# Side-chain swaps in a minibinder for a Sphingomonas response regulator

The target was a DNA-binding NtrC family response regulator from Sphingomonas, or possibly one domain of it.

Target sequence: MGQSNPIGSNTVLIVEPEALVRFDMIAFFEEREWRVYEAEDADQAMDILDQRKDIRVVLIDAMASGRMDGLKLAHYVRERFPPTLLFVVSGNAPIPQDALPQKATFLPKPFDLHRVMRQIEQSPVTP

Starting binder, 64 residues: MSKKKLNPKEEKKMRKVYKKMYETLLRDNSPEEAKRRMREYVKENPKMYGAGAYLLEEFFKALQ

Here is the predicted structure of the unmutated complex.
């Protein structure tokens, strides 16, 4: 058993309203022994973020809805949880970089989760 | 390794994936709508499903 997971090191929150896209994202991370939290919208995501302070990675579909949309949620995450690795996903036209939070990675759909994992592996975990 | 078909281990894994996709969709969709959504999703996601796309109709046929 080669896994040794410090609290919060391999934990991801996936915010994705589309069932099959969310299915694929969950399967990808669980196959690699990550702890996965899932949300269908921004309200569920905020509830999870309030209760779970050790989330390392957040992937947010810009089309997620709720009290705030996915872009606003991404800015909320950047402001409240600054060490978090943040990916913003969209199936529509690319999001302008000035609309993204600082240090967020944009991923057009369909996206390559191996690219996400490579970027995660290259990024230091800092408090 | 041939790029035309998945090997037997990969085929078995892909069938399990299709089964789980189908079961996920059946929570809120008729069987016919679930199949339609799966066809569309596989077509739209060739990086993930292109190599296994030939198995999708075999999976549906096996459901009978």
């Amino acid at each position: 058993m080669g896994q040794s997971n410090p609290i919060g090191s391999n934990t991801v929150l996936i915010v994705e309203p589309e069932a099959l896209v969310r299915f694929d994202m969950i399967a990808f991370f669980e196959e690699r022994e990550w702890r996965v939290y899932e949300a269908e919208d921004a309200d569920q995501a905020m509830d999870i973020l309030d209760q779970r302070k050790d989330i390392r990675v957040v992937l947010i579909d810009a089309m997620a809805s709720g009290r705030m949309d996915g872009l606003k949620l991404a800015h909320y995450v950047r402001e409240r949880f600054p060490p978090t690795l943040l990916f913003v996903v969209s199936g529509n036209a690319p999001i302008p970089q000035d609309a993204l939070p600082q240090k967020a990675t944009f991923l057009p759909k369909p996206f390559d989760l191996h690219r996400v994992m490579r970027q995660i592996e290259q990024s230091p975990v800092t408090p | 390794m041939s790029k035309k078909k998945l090997n037997p281990k990969e085929e078995k894994k892909m069938r399990k994936v299709y089964k789980k996709m189908y079961e996920t969709l059946l929570r809120d969709n008729s069987p016919e709508e679930a199949k339609r959504r799966m066809r569309e999703y596989v077509k739209e996601n060739p990086k993930m499903y292109g190599a296994g796309a030939y198995l999708l109709e075999e999976f549906f046929k096996a459901l009978q």

The site centered on a helical stretch of the target, with hydrophobic L20, V21 and F23 beside acidic D24 and E31. From the binder's first helix, K20, M21 and L25 covered target L20 and F23, while K13 paired with target E31. Binder Y41, on the second helix, and loop residues M48 and Y49 gathered around target D24.

All structures and binding outcomes here are predictions, with no measurements behind them. Each mutant was compared with the working design, the best one up to that point.

## V17->E + L25->V + M48->Y

Predicted affinity fell with these three swaps. Binder L25 had rested against target L20, and binder M48 against target D24, but the mutant could not be placed reliably. Shortening the leucine or adding an acid near an acidic surface may have contributed.

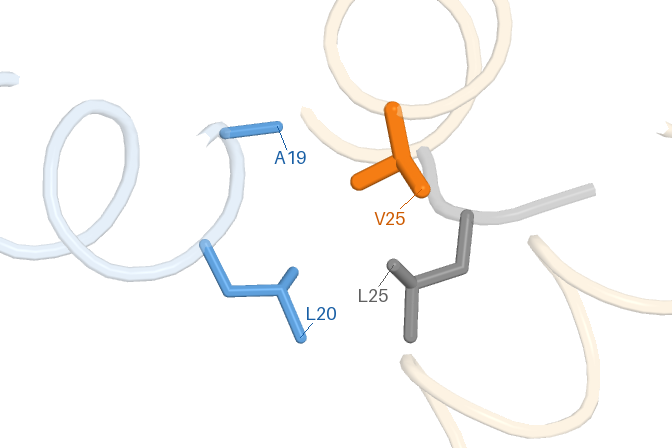
Binder L25->V beside target A19 and L20, with the old side chain gray, the new one orange and target residues blue. Throughout, dashed lines are the polar contacts of just the one model drawn; the text follows the consensus of the predictions, so the two can differ.

## M14->V + V17->Y + M48->R

This mutant ranked about level and was not kept. Binder Y17 lay against target F23 and A27 and hydrogen-bonded to target D24, which also formed a salt bridge with binder R48. Position 14 stayed out of contact. Binder Y49 lost its packing against target D24, perhaps offsetting the additions.

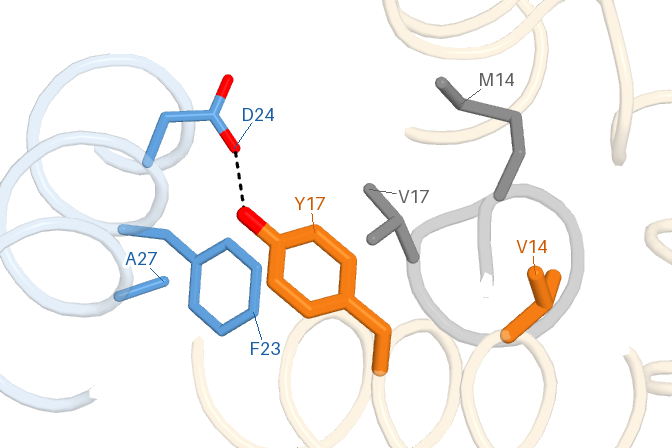
Binder V17->Y and M14->V with target F23, D24 and A27.

## Y41->F

Removing this tyrosine's hydroxyl lowered predicted affinity. Binder Y41 had nestled against target L20, V21 and D24, hydrogen-bonding to D24 and the backbone of L20. Phenylalanine gave no dependable pose, suggesting that those bonds helped seat the ring.

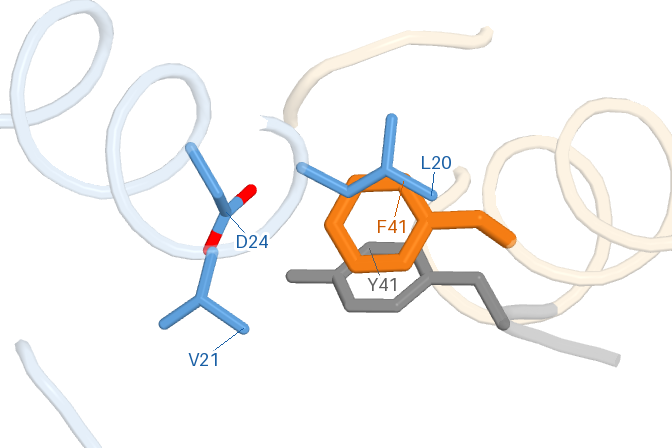
Binder Y41->F with target L20, V21 and D24.

## R37->I + Y41->M + M48->K

The combination ranked lower. Binder R37 had only grazed target L20, whereas Y41 and M48 had both leaned on target D24. No clear binding arrangement emerged, plausibly because methionine lacks the tyrosine's ring and hydroxyl, though the other swaps may share the blame.

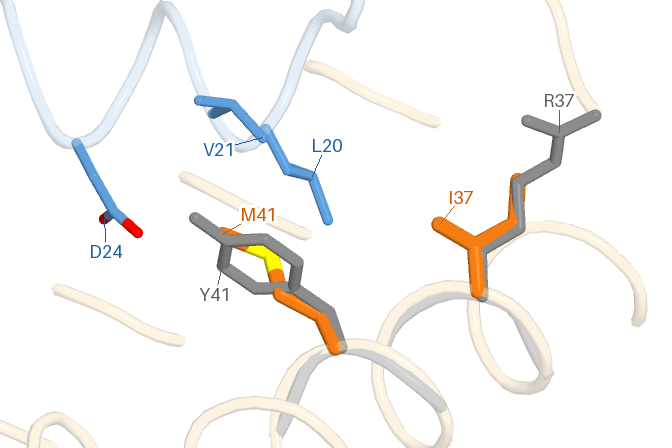
Binder Y41->M and R37->I, overlaid on the earlier pose, with target L20, V21 and D24.

## Y49->M

This loop swap brought a predicted loss. Binder Y49 had both touched and hydrogen-bonded to target D24, and the mutant's placement was uncertain. Methionine cannot donate that bond, which may have helped hold the original orientation.

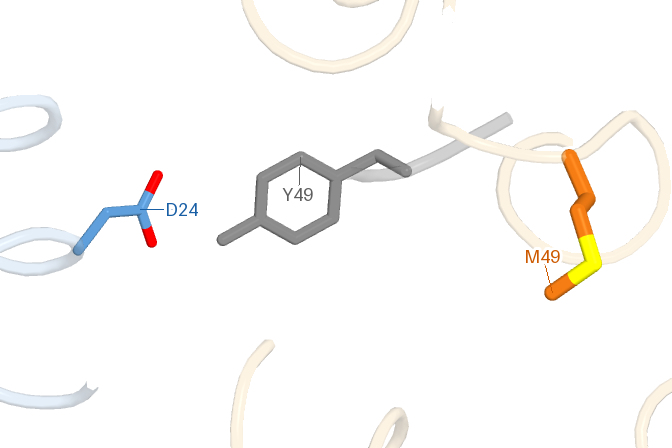
Binder Y49->M, overlaid on the earlier pose, with target D24.

## L25->F + N45->Y + Y49->P

Predicted affinity was lower for this trio, and no convincing complex formed. Binder N45 had merely brushed target P110. Proline removed binder Y49's hydrogen bond to target D24 and may have distorted the loop, while binder F25 added bulk where leucine had met target L20.

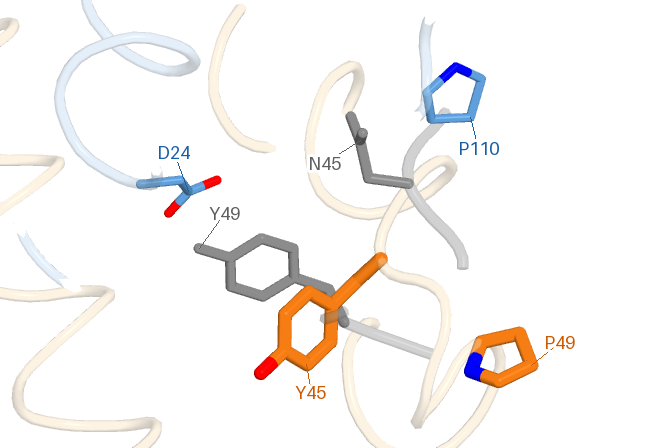
Binder N45->Y and Y49->P, overlaid on the earlier pose, with target D24 and P110.

## E44->V

Predicted affinity hardly moved, and the swap was dropped. On the binder's second helix, E44 had skimmed target P110, and valine found no lasting partner, as might be expected at the edge of an interface.

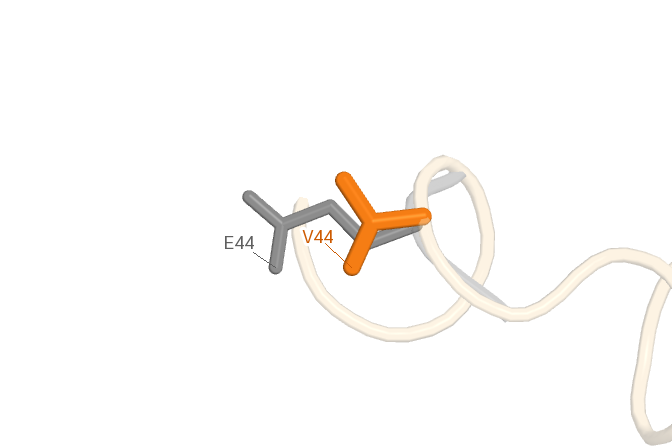
Binder E44->V, with the old binder overlaid on the new pose and no target residue close enough to draw.

## L25->Y + Y41->N + Y49->N

These swaps left the rank about the same, but the binder sat differently. Its Y25 met target F23, its N41 met target A19, and its N49 had no stable contact. The new pose may explain why losing both tyrosines' hydrogen bonds carried no evident cost. The starting sequence remained the working design.

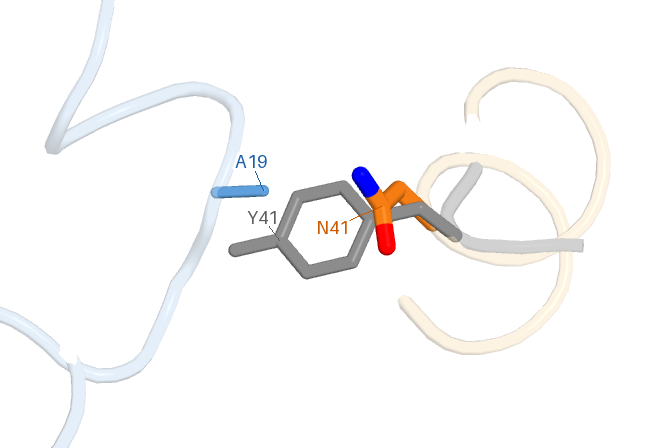
Binder Y41->N near target A19, with the old binder overlaid on the new pose.

## S2->K + T24->Y + K47->E

Predicted affinity rose sharply, and this mutant became the working design. On the first helix, binder T24 had scarcely reached target A19 and F23. Tyrosine covered both, extended to target I26 and hydrogen-bonded to target R22 and E38. The two loop positions made no steady contact, so the tyrosine was the likeliest contributor, although it was not introduced alone.

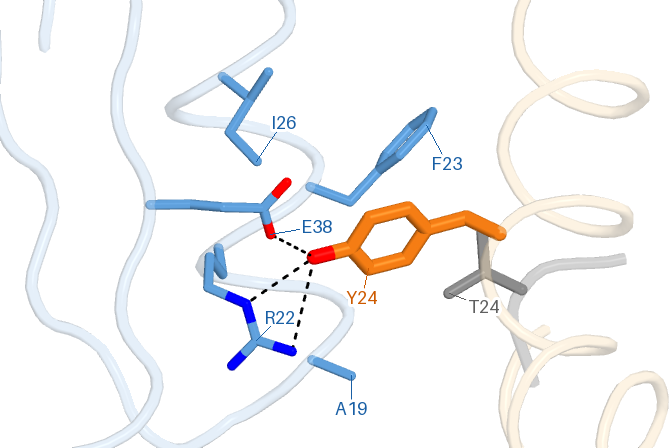
Binder T24->Y with target A19, R22, F23, I26 and E38.

## M21->R + Y24->V + Y49->S

A large predicted loss followed these swaps, with no trustworthy pose. Binder M21 had lain against target L20 and F23, an unfriendly setting for arginine's charge. Two hydrogen-bonding rings disappeared at the same time, so the causes could not be separated.

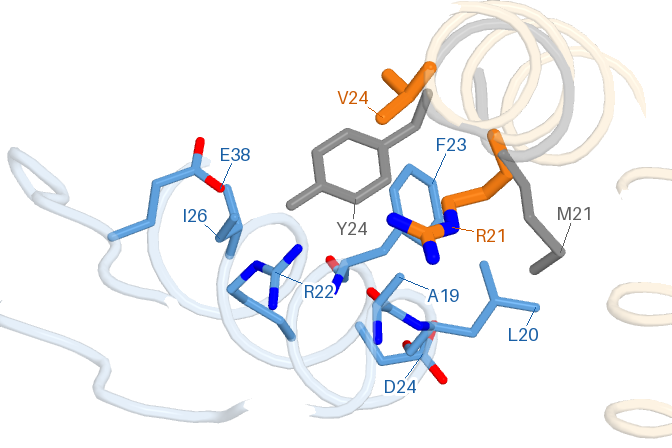
Binder Y24->V and M21->R, overlaid on the earlier pose, with target A19, L20, R22, F23, D24, I26 and E38.

## Y24->R

This single swap ranked far lower. Binder R24 still touched target F23 and formed a salt bridge with target E38, but it gave up target A19 and I26 and brought positive charge near target R22. Closer packing of binder V17 against target F23 did not compensate. A neutral ring apparently suited this mixed patch better.

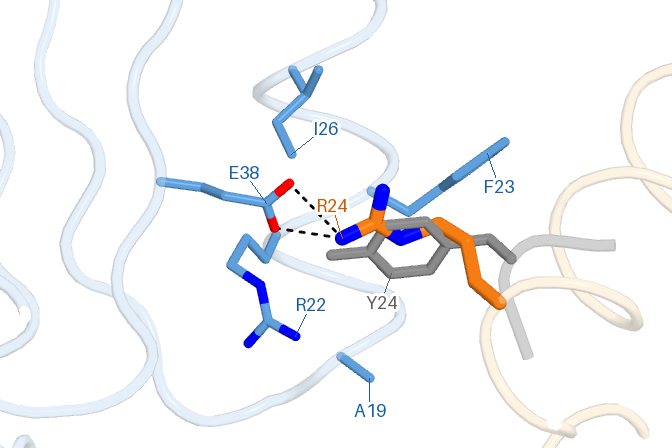
Binder Y24->R with target A19, R22, F23, I26 and E38.

## E47->K

Restoring this loop lysine gave a predicted gain and was carried forward. Neither side chain held a contact with the target, although elsewhere binder R27 gained a salt bridge to target E38. Positive charge might complement the acidic site, but the local contacts did not explain the result.

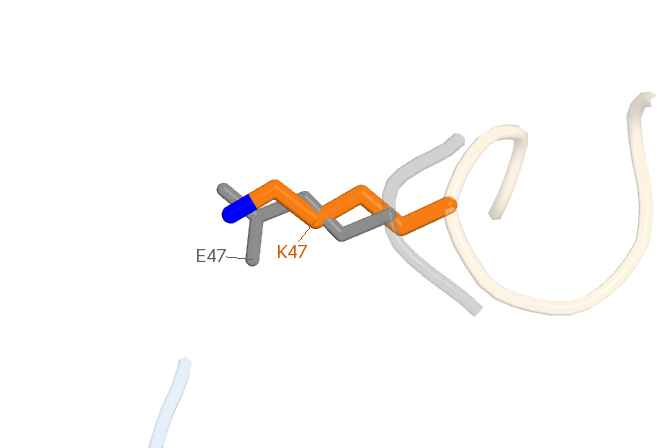
Binder E47->K, with no target residue close enough to draw.

## V17->R + R27->K + R37->M

The mutant ranked higher, and all three swaps entered the working design. Where binder V17 had only brushed target F23, arginine lay against the ring and formed salt bridges with target D24 and E31. Binder K27 gave up a bridge to target E38 but also escaped the like charge of target R22, while binder M37 stayed marginal. The long stalk and charged tip of R17 offer a plausible explanation, though its effect was not isolated.

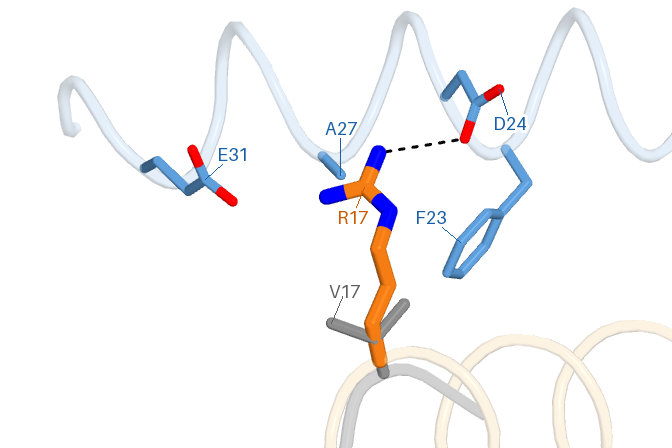
Binder V17->R with target F23, D24, A27 and E31.

## K20->I + Y24->E + Y41->N

Predicted affinity fell steeply, and the binder had no well-defined placement. Its K20 had rested on target F23, while its Y24 and Y41 had supplied broad packing and hydrogen bonds. Smaller polar side chains probably could not replace those rings in this pose.

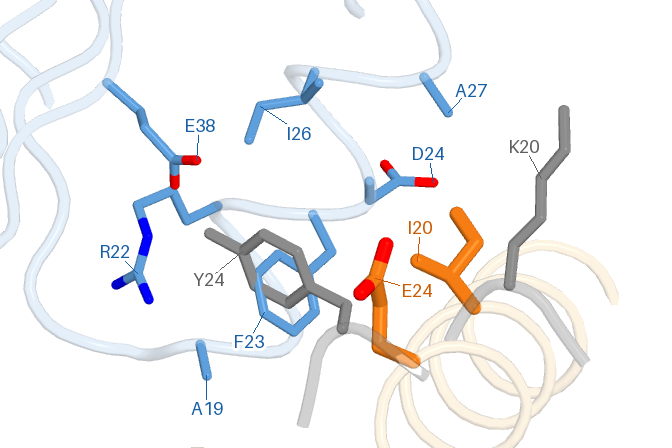
Binder Y24->E and K20->I with target A19, R22, F23, D24, I26 and A27.

## K20->A + Y24->F + Y41->F

Here predicted affinity was lower. Binder A20 still touched target F23, and both phenylalanines stayed well packed, but the tyrosines' hydrogen bonds to target R22, E38, D24 and the L20 backbone were gone. That pointed to the hydroxyls, in line with Y41->F alone, without excluding a cost from alanine.

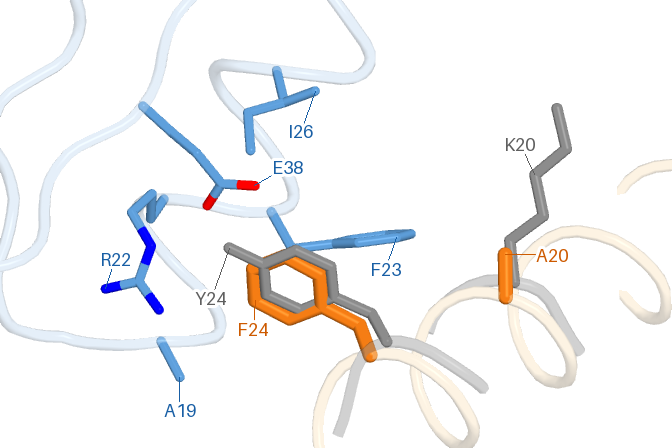
Binder Y24->F and K20->A with target A19, R22, F23, I26 and E38.

## Y24->Q + M37->R + Y49->N

This set ranked far lower and yielded no reliable complex. Binder position 37 had made only glancing contact with target A19 and L20. The tyrosine swaps were likelier causes, since amides can hydrogen-bond but lack a ring's reach and surface.

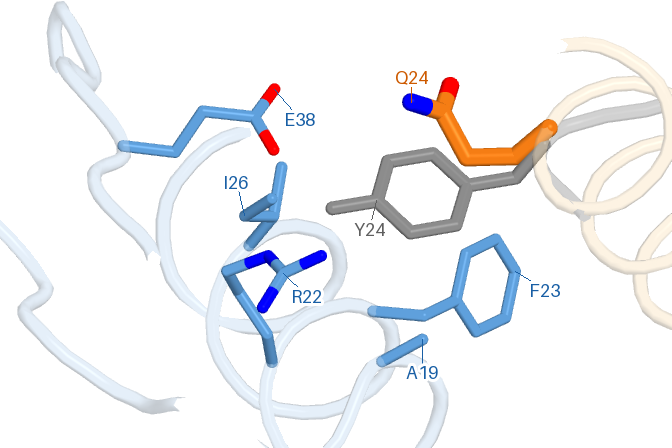
Binder Y24->Q, overlaid on the earlier pose, with target A19, R22, F23, I26 and E38.

## K27->R + D28->N + K61->D

Predicted affinity was essentially unchanged, so the working design stood. Binder R27 regained its salt bridge to target E38, and binder N28 removed a like-charge pairing with target E40. Position 61, on the binder's third helix, remained out of contact. The tidier charge pairing brought no net benefit, for reasons the contacts did not reveal.

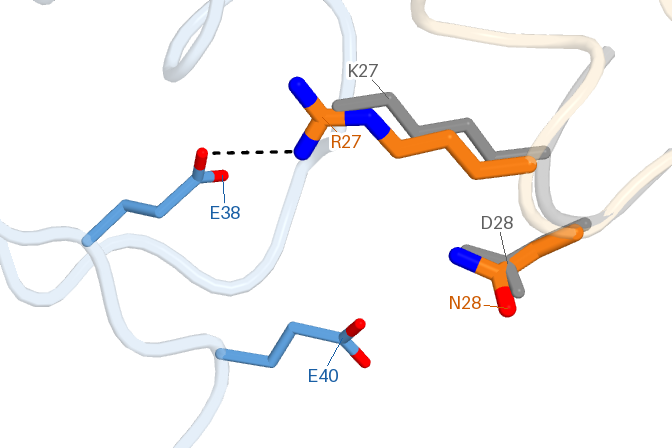
Binder K27->R and D28->N with target E38 and E40.

## L25->F

Enlarging this first-helix residue caused a large predicted loss. Binder L25 had fitted against target L20, and with phenylalanine the pose became uncertain. The original orientation may have little room for a ring, since the earlier mutant carrying Y25 held its rank in a different pose.

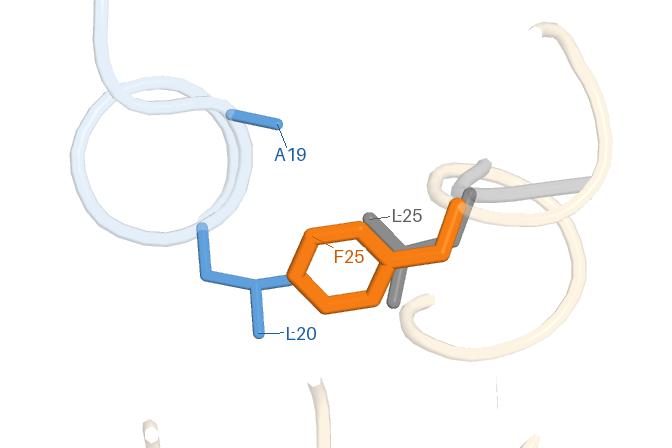
Binder L25->F, overlaid on the earlier pose, with target A19 and L20.

## What the predictions favor

The best design carried S2->K + V17->R + T24->Y + R27->K + R37->M. It ranked far higher than the start, with a confidently modelled interface.

Final sequence: MKKKKLNPKEEKKMRKRYKKMYEYLLKDNSPEEAKRMMREYVKENPKMYGAGAYLLEEFFKALQ

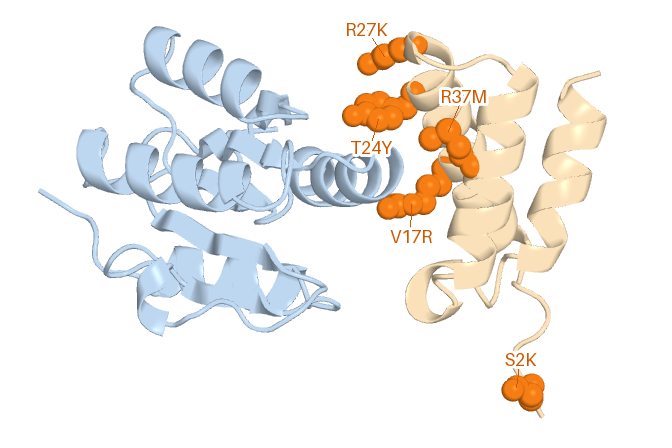
The whole final complex, with the target pale blue, the binder pale orange and side chains that differ from the start as orange spheres.

The predictions favor hydrophobic cover for target L20 and F23, bordered by polar bonds. Tyrosine suits binder position 24, spanning target A19, F23 and I26 while bonding to R22 and E38. Binder positions 41 and 49 also favor tyrosine, with hydroxyls directed at target D24. Binder L25, M21 and K20 complete the packing, and arginine at binder position 17 reaches target D24 and E31, though positions 17, 20 and 21 were only changed alongside others.

In this pose, the predictions argue against removing the tyrosines' rings or hydroxyls, placing a positive charge at binder position 24 beside target R22, or enlarging binder L25 to phenylalanine. An extra salt bridge did not reliably raise predicted affinity, and it was a poor trade for a well-seated tyrosine.